The target was a bacterial bAvd-like domain-containing protein.

Target sequence: MLVRGFKKEFKYTLGEQFKKETTELVILIYRANSKKDKREALSEAREKLETVRLLVRLAKDLKIISLRAFVRVNKNIQNTSKQISGWQKSVNT

Starting nanobody binder, numbered sequentially along the chain: EVQLVESGGGLVQTGDSLRLSCAASGSIDYVIDMAWFRQAPGKQRELVARVGIGGLTYYADFAKVRFTISRDTAKQTVYLQMSSLRPEDTAVYYCAVDTLFDEYWGQGTQVTVSS

Co-folded model of the target and the binder:
Amino acid sequence: MLVRGFKKEFKYTLGEQFKKETTELVILIYRANSKKDKREALSEAREKLETVRLLVRLAKDLKIISLRAFVRVNKNIQNTSKQISGWQKSVNT
Amino acid sequence: EVQLVESGGGLVQTGDSLRLSCAASGSIDYVIDMAWFRQAPGKQRELVARVGIGGLTYYADFAKVRFTISRDTAKQTVYLQMSSLRPEDTAVYYCAVDTLFDEYWGQGTQVTVSS
Repeated sequence: MLVRGFKKEFKYTLGEQFKKETTELVILIYRANSKKDKREALSEAREKLETVRLLVRLAKDLKIISLRAFVRVNKNIQNTSKQISGWQKSVNT
Repeated sequence: EVQLVESGGGLVQTGDSLRLSCAASGSIDYVIDMAWFRQAPGKQRELVARVGIGGLTYYADFAKVRFTISRDTAKQTVYLQMSSLRPEDTAVYYCAVDTLFDEYWGQGTQVTVSS
């Protein structure tokens, strides 16, 4: 049905954006490991992670993912956020 | 219908190394993390290591020194390199992949470490 077709296409669009943003995050983490632009790369990685968090929240609000999936994914995002924060602190110490 | 298939387990002696592999039977999209868990007889399943968002790794305390998780993105494969194995590492090791929409689990591979 057309209504279901729109929901599936929006799920695909949101998923592809998620994939793009997480791929860019991998690149930023790689840059931080190369010891070039470490502070800047980590700051950009944090911003990218917030974009990923927003996409996941949007997926939940639009009911593309369940509350259970949102909780699961958000926990992984929070763990990643803690790792980036710890890394940022070690760069300053 | 994508399935995760673990391999590389077996019977080894204390001090040996093993490399576990986990491959997906097809394409898995929107991956958040890939992880290894283990379950010893009579115990609850516990996290060993994971590769999360951004490629960042996390290890349980018992695994930090002796185990290394890695990922081959081209082959959609995750590995667990286990070194200096001990009898207490004896367990069924499970691969898990978490995605934006679903989570996937393998059937497990047995690792047995003899004295």

All structures, and all gains or losses in binding, were computed rather than measured.

## Mutant 1: D102Y

Binder D102, in CDR3, only grazed target R72. With tyrosine there, the mutant ranked about level with the starting design, which remained the current lead. Y102 merely brushed target K11 and R72, suggesting that the ring found little to grip.

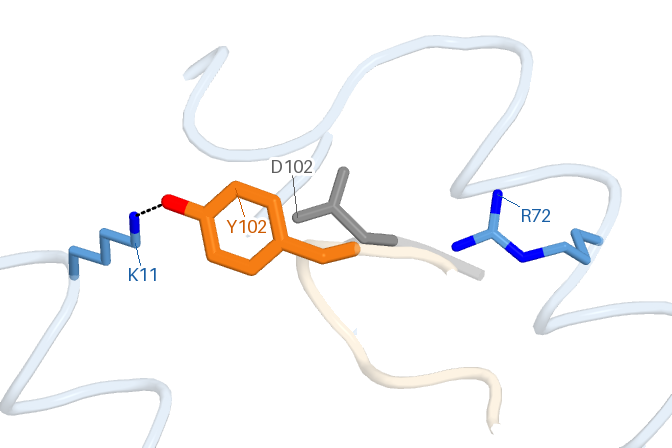
D102Y near target K11 and R72, with the old side chain gray, the new one orange and target residues blue. Only one of the repeated predictions is pictured each time, with dashes for its possible hydrogen bonds; the discussion ignores those that don't recur across predictions.

## Mutant 2: Y30V

In CDR1, binder Y30 lay against target G15, E16, F18 and K19 and hydrogen-bonded to E16. Valine left the modelled interaction essentially unchanged and was not adopted. V30 lost E16 but retained the other contacts, so the ring and its hydrogen bond appeared dispensable. Elsewhere, binder D33 settled against target N76, while binder F101 left target I64.

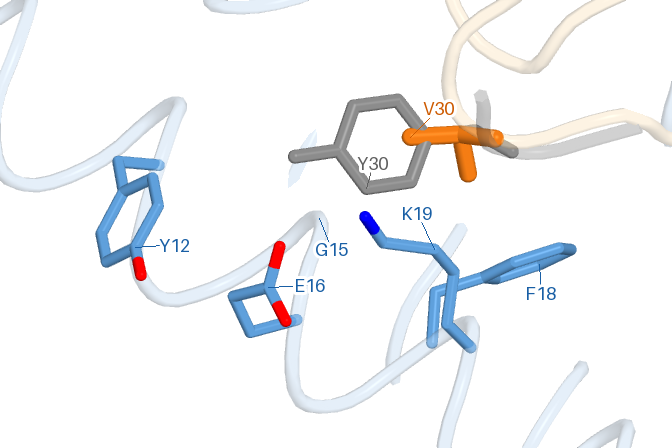
Y30V with target Y12, G15, E16, F18 and K19.

## Mutant 3: D102W

Tryptophan replaced binder D102, which had only a glancing contact with target R72. This mutant ranked far lower and was discarded. It could not be placed reliably on the target. Since tyrosine was tolerated, the larger indole may have been too bulky, but no contacts were available to confirm this.

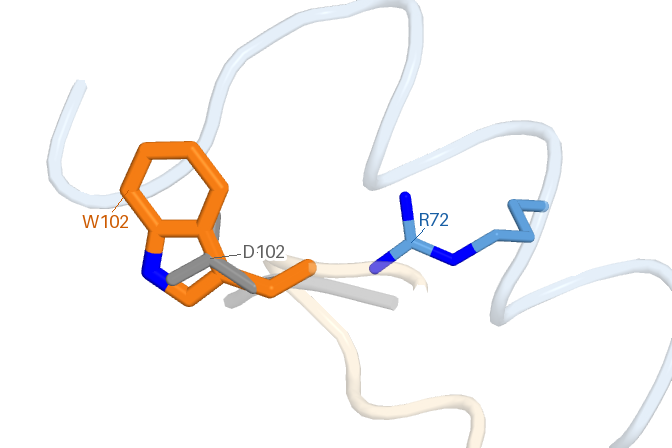
D102W laid onto the earlier design's pose, with target R72.

## Mutant 4: L100Y

Binder L100, in CDR3, rested on target F18 and I65. With tyrosine, the modelled interface deteriorated sharply, and leucine was retained. No dependable pose emerged. A longer, rigid side chain with a polar tip may fit poorly between these hydrophobic residues.

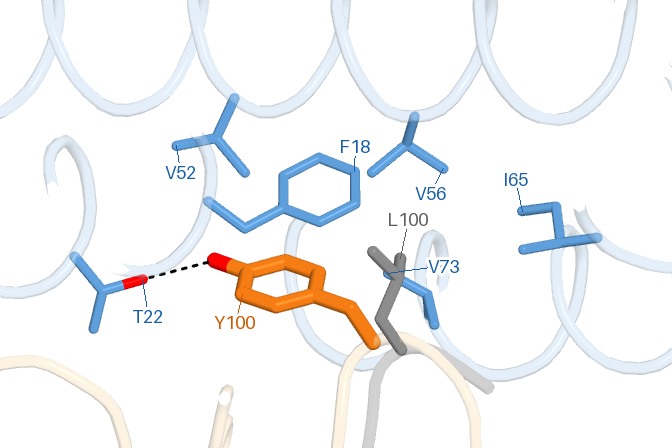
L100Y with target F18, T22, V52, V56, I65 and V73.

## Mutant 5: I53L and Y58E

Both changes lay in CDR2, where binder I53 contacted target N76 and I77, and Y58 had no consistent partner. The mutant was predicted to bind more tightly and became the current lead, carrying both changes forward.

L53 kept I77 and exchanged N76 for target T22 and T80, whereas E58 only skimmed target N79. Leucine branches farther from the backbone than isoleucine, which may have helped it reach across these helical residues. Neither change was tested alone, so credit could not be assigned.

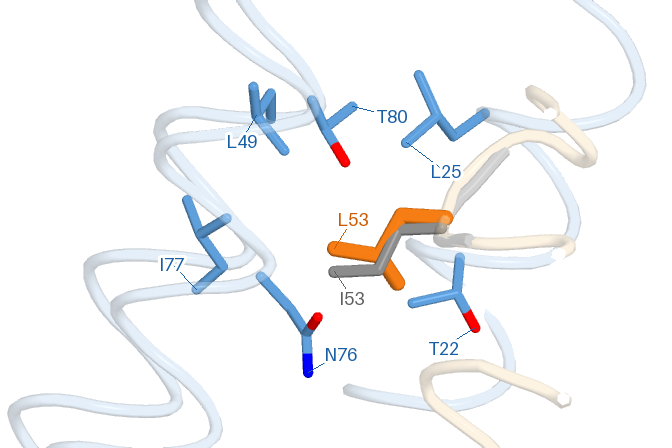
I53L with target T22, L25, L49, N76, I77 and T80.

## Mutant 6: Y30R and I32F

Binder Y30 covered target G15, F18 and K19 and hydrogen-bonded to E16, while its CDR1 neighbour I32 touched target F18, V73 and N76. The modelled interaction became much weaker, and the pair was dropped.

R30 touched F18 and hydrogen-bonded to the G15 backbone, F32 kept the isoleucine's partners, and binder F101 gained target G15. These contacts did not explain so large a loss. Positive charge near K19 or crowding by phenylalanine could have contributed.

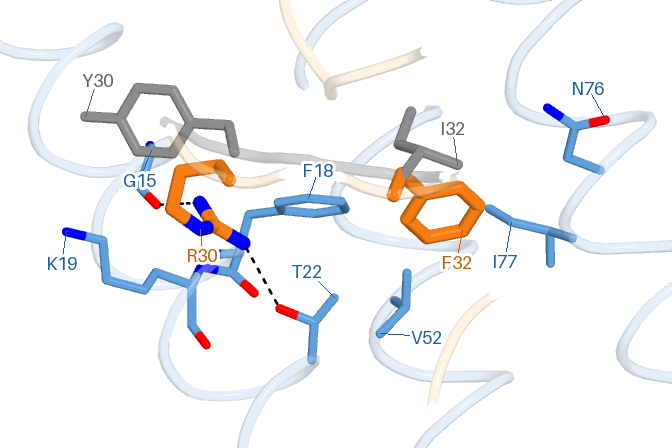
Y30R and I32F with target G15, F18, K19, T22, V52, N76 and I77.

## Mutant 7: L56Y and F101L

Binder L56, in CDR2, sat against target I29 and Q83, and F101, in CDR3, against target K11 and I65. The mutant ranked well below the current lead and was set aside.

Y56 touched target N79 instead, and L101 kept only K11. Binder L53 gained a backbone hydrogen bond to target N76 but lost I77 and T80, and binder T57 lost its backbone bond to Q83. CDR2 had apparently slipped from its seat, though either change could have been responsible.

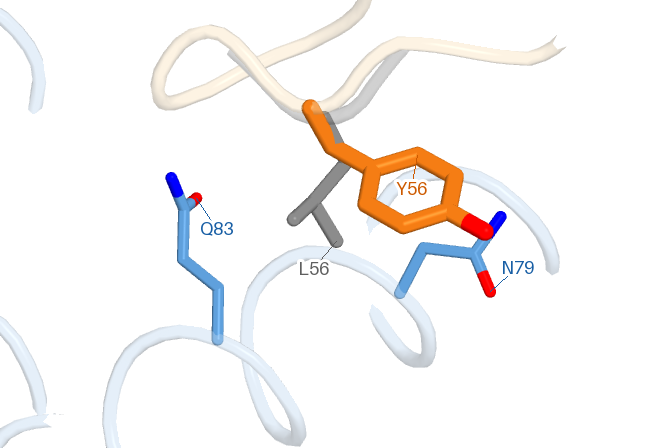
L56Y with target N79 and Q83, the old binder laid onto the new pose.

## Mutant 8: L56Y and L100P

This pair replaced binder L56, which touched target I29 and Q83, and L100, which touched target F18 and I65. Predicted binding was far weaker, so both leucines stayed. The mutant had no trustworthy pose. Proline may have distorted CDR3, but L56Y had already appeared in another large loss, leaving the cause unresolved.

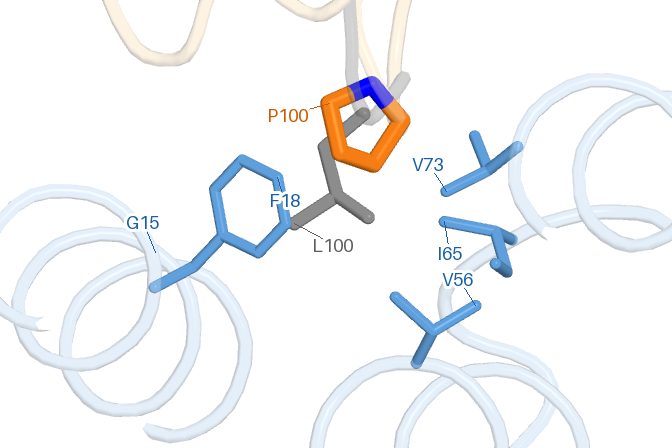
L100P with target G15, F18, V56, I65 and V73.

## Mutant 9: Y30R and L56P

Arginine replaced binder Y30, beside target G15, E16, F18 and K19, and proline replaced L56, beside target I29 and Q83. The mutant ranked much lower and was not kept. Its placement was too uncertain to read contacts from. Charge at position 30 and a constrained CDR2 backbone were both plausible causes.

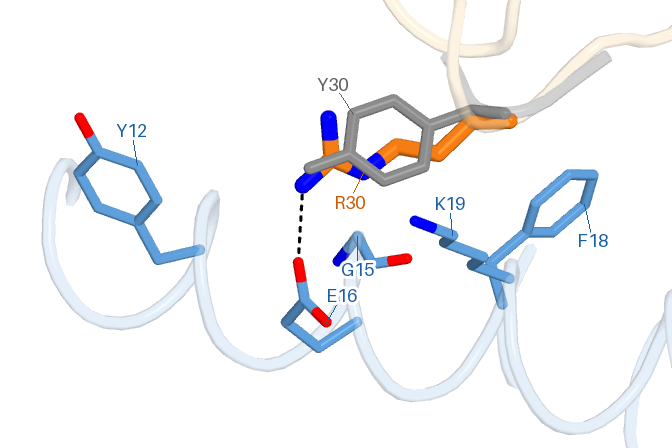
Y30R with target Y12, G15, E16, F18 and K19.

## Mutant 10: D29E

Binder D29, in CDR1, formed a salt bridge with target K19. Lengthening it to glutamate made no appreciable difference to predicted binding, and aspartate stayed. E29 preserved the bridge but also approached the like-charged target E16, so the extra reach seemed to offer no net benefit.

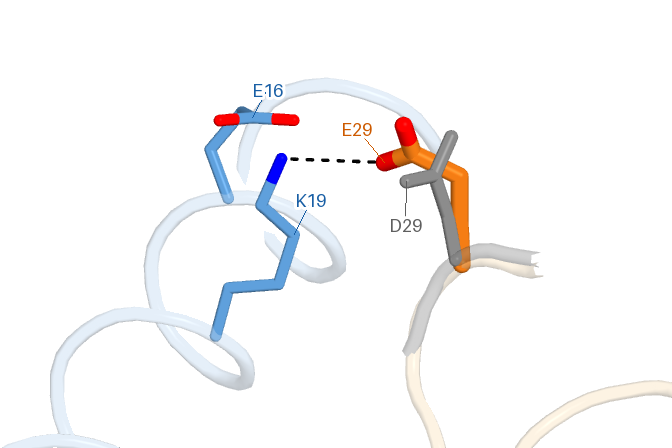
D29E with target E16 and K19.

## Mutant 11: F101Y

Binder F101 leaned on target K11 and I65. With tyrosine, the modelled interface improved, and this mutant became the current lead. Y101 retained both contacts, reached target loop residue I64 and hydrogen-bonded to the K11 backbone. The added hydroxyl probably anchored the ring without sacrificing hydrophobic contact, and no other change shared the credit.

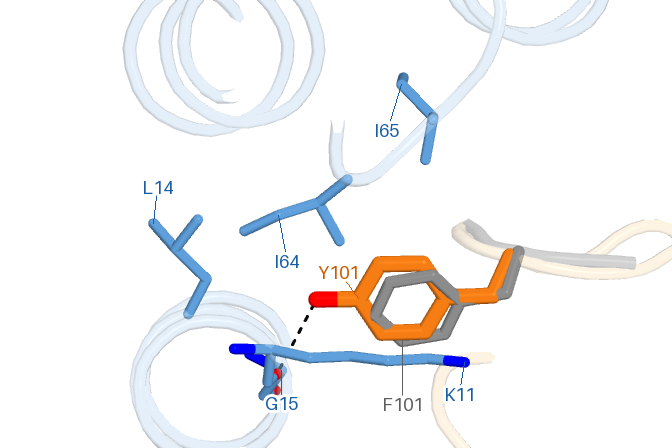
F101Y with target K11, L14, G15, I64 and I65.

## Mutant 12: Y30V and E103K

Binder Y30 again spanned target G15, E16, F18 and K19, while E103, in CDR3, lay against target R72 in a salt bridge. The mutant ranked about the same as the current lead and did not replace it.

V30 touched only F18, and K103 stayed against R72 without the bridge. Binder Y101 lost target I64 and its bond to K11 but made a backbone hydrogen bond to R72, and binder L100 gained target V73. This rearrangement may have offset the losses.

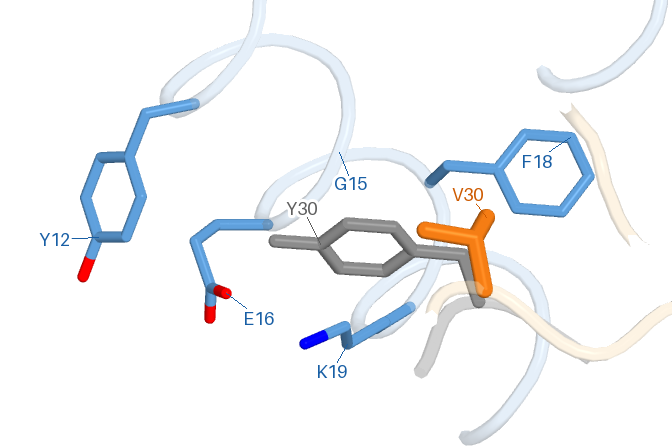
Y30V with target Y12, G15, E16, F18 and K19.

## Mutant 13: G54R and G55N

In CDR2, binder G54 lightly touched target L25, V26 and I29, and G55 just reached V26. Replacing both made the modelled interaction far weaker, and the glycines were retained. No credible pose was obtained. Polar side chains may have crowded this hydrophobic helix face, or the turn may have needed glycine's flexibility.

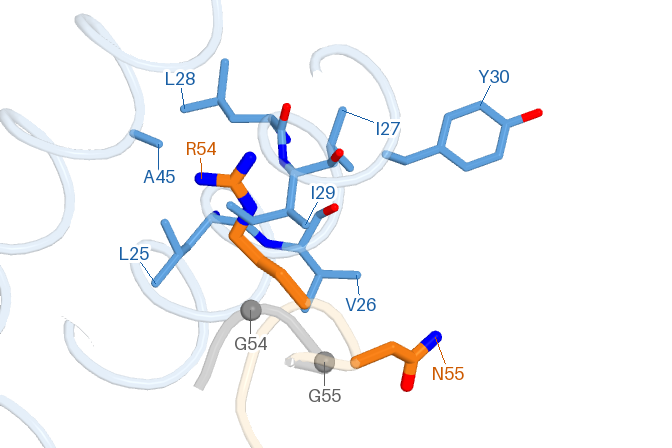
G54R and G55N laid onto the earlier design's pose, with target L25, V26, I27, L28, I29, Y30 and A45.

## Mutant 14: Y30V and D33E

Valine again replaced binder Y30 over target G15, E16, F18 and K19, and glutamate replaced D33, which hydrogen-bonded to target N76 from CDR1. The modelled interface neither improved nor deteriorated noticeably, and the current lead stood. V30 kept F18 and K19, while E33 only grazed N76, suggesting that the D33 hydrogen bond was not essential.

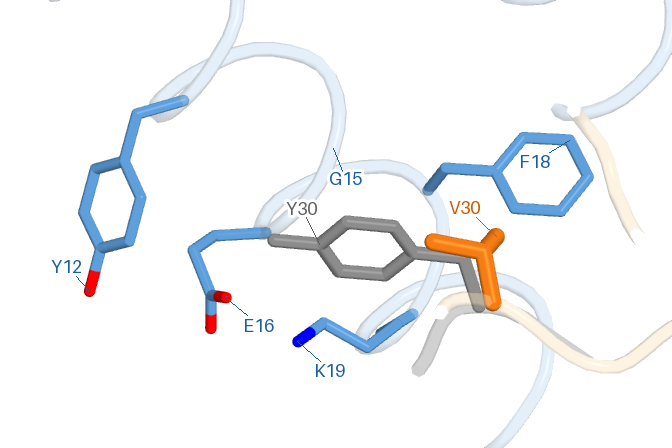
Y30V with target Y12, G15, E16, F18 and K19.

## Mutant 15: D33P and L56M

These changes replaced binder D33, hydrogen-bonded to target N76, and L56, against target I29 and Q83. The mutant was predicted to bind much more weakly and was dropped.

M56 kept the leucine's partners and added target W87, while P33 scarcely reached N76. Binder V31 gained target V26 and L53 made a backbone bond to target T80, but binder Y30 lost G15 and E16. Because D33E had shed the N76 bond without evident cost, distortion of CDR1 by proline seemed a likelier cause than that bond, although methionine could not be excluded.

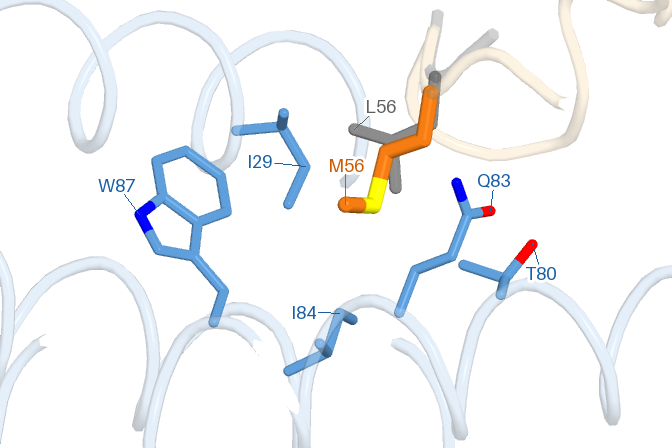
L56M with target I29, T80, Q83, I84 and W87.

## Mutant 16: Y30A and L56W

Alanine replaced binder Y30, beside target G15, E16, F18 and K19, and tryptophan replaced L56, beside target I29 and Q83. The modelled interface deteriorated greatly, and neither change was kept.

A30 touched only F18. W56 moved onto target N76, N79 and T80, hydrogen-bonding to T80 and the N76 backbone. Binder L53 lost I77 and T80, and T57 lost its bond to Q83. The resemblance to mutant 7 suggested that a large ring at position 56 displaced CDR2, though neither mutant isolated that effect.

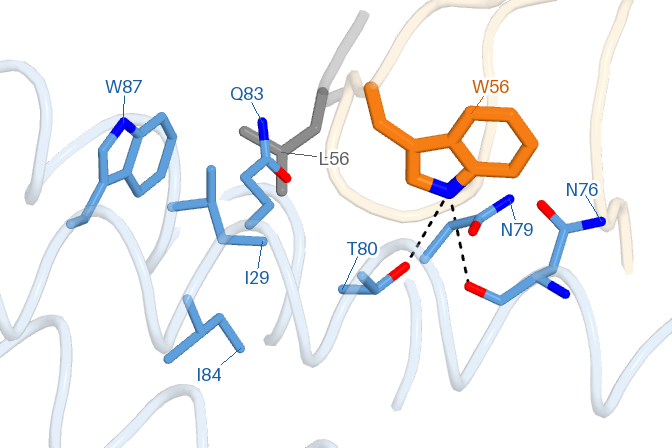
L56W with target I29, N76, N79, T80, Q83, I84 and W87.

## Final design

The best design was mutant 11, which carried I53L, Y58E and F101Y. It ranked higher than the starting design, and its interface was predicted with confidence.

Final sequence: EVQLVESGGGLVQTGDSLRLSCAASGSIDYVIDMAWFRQAPGKQRELVARVGLGGLTEYADFAKVRFTISRDTAKQTVYLQMSSLRPEDTAVYYCAVDTLYDEYWGQGTQVTVSS

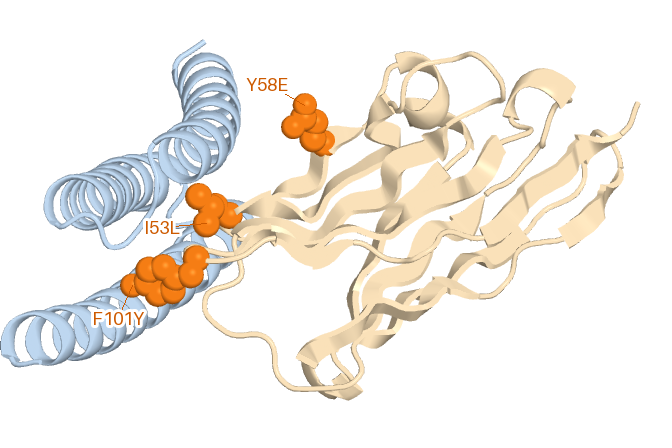
The final complex, with the target pale blue, the binder pale orange and side chains that differ from the start as orange spheres.

## What the predictions favored

The predictions favored medium-sized aliphatic side chains against this largely helical site: binder I32 and L100 on target F18, L53 on target T22, I77 and T80, and L56 on target I29 and Q83. Binder T57 supported CDR2 through a backbone bond to Q83. The clearest single gain came from tyrosine at binder position 101, which combined contact with the target's I64–I65 loop and a hydrogen bond to the K11 backbone.

Acidic binder D98 and E103 paired with target R72, although D98 was never varied and the E103 bridge appeared dispensable. Binder position 30 accepted tyrosine or valine over target F18, and positions 29 and 33 accepted either acid.

The predictions disfavored tyrosine at binder position 100 and tryptophan at 102. Every mutant that replaced L56, introduced proline, put arginine or alanine at 30, put phenylalanine at 32 or replaced the glycines at 54 and 55 also ranked far lower. Those changes came only in pairs, so they warrant caution rather than individual blame.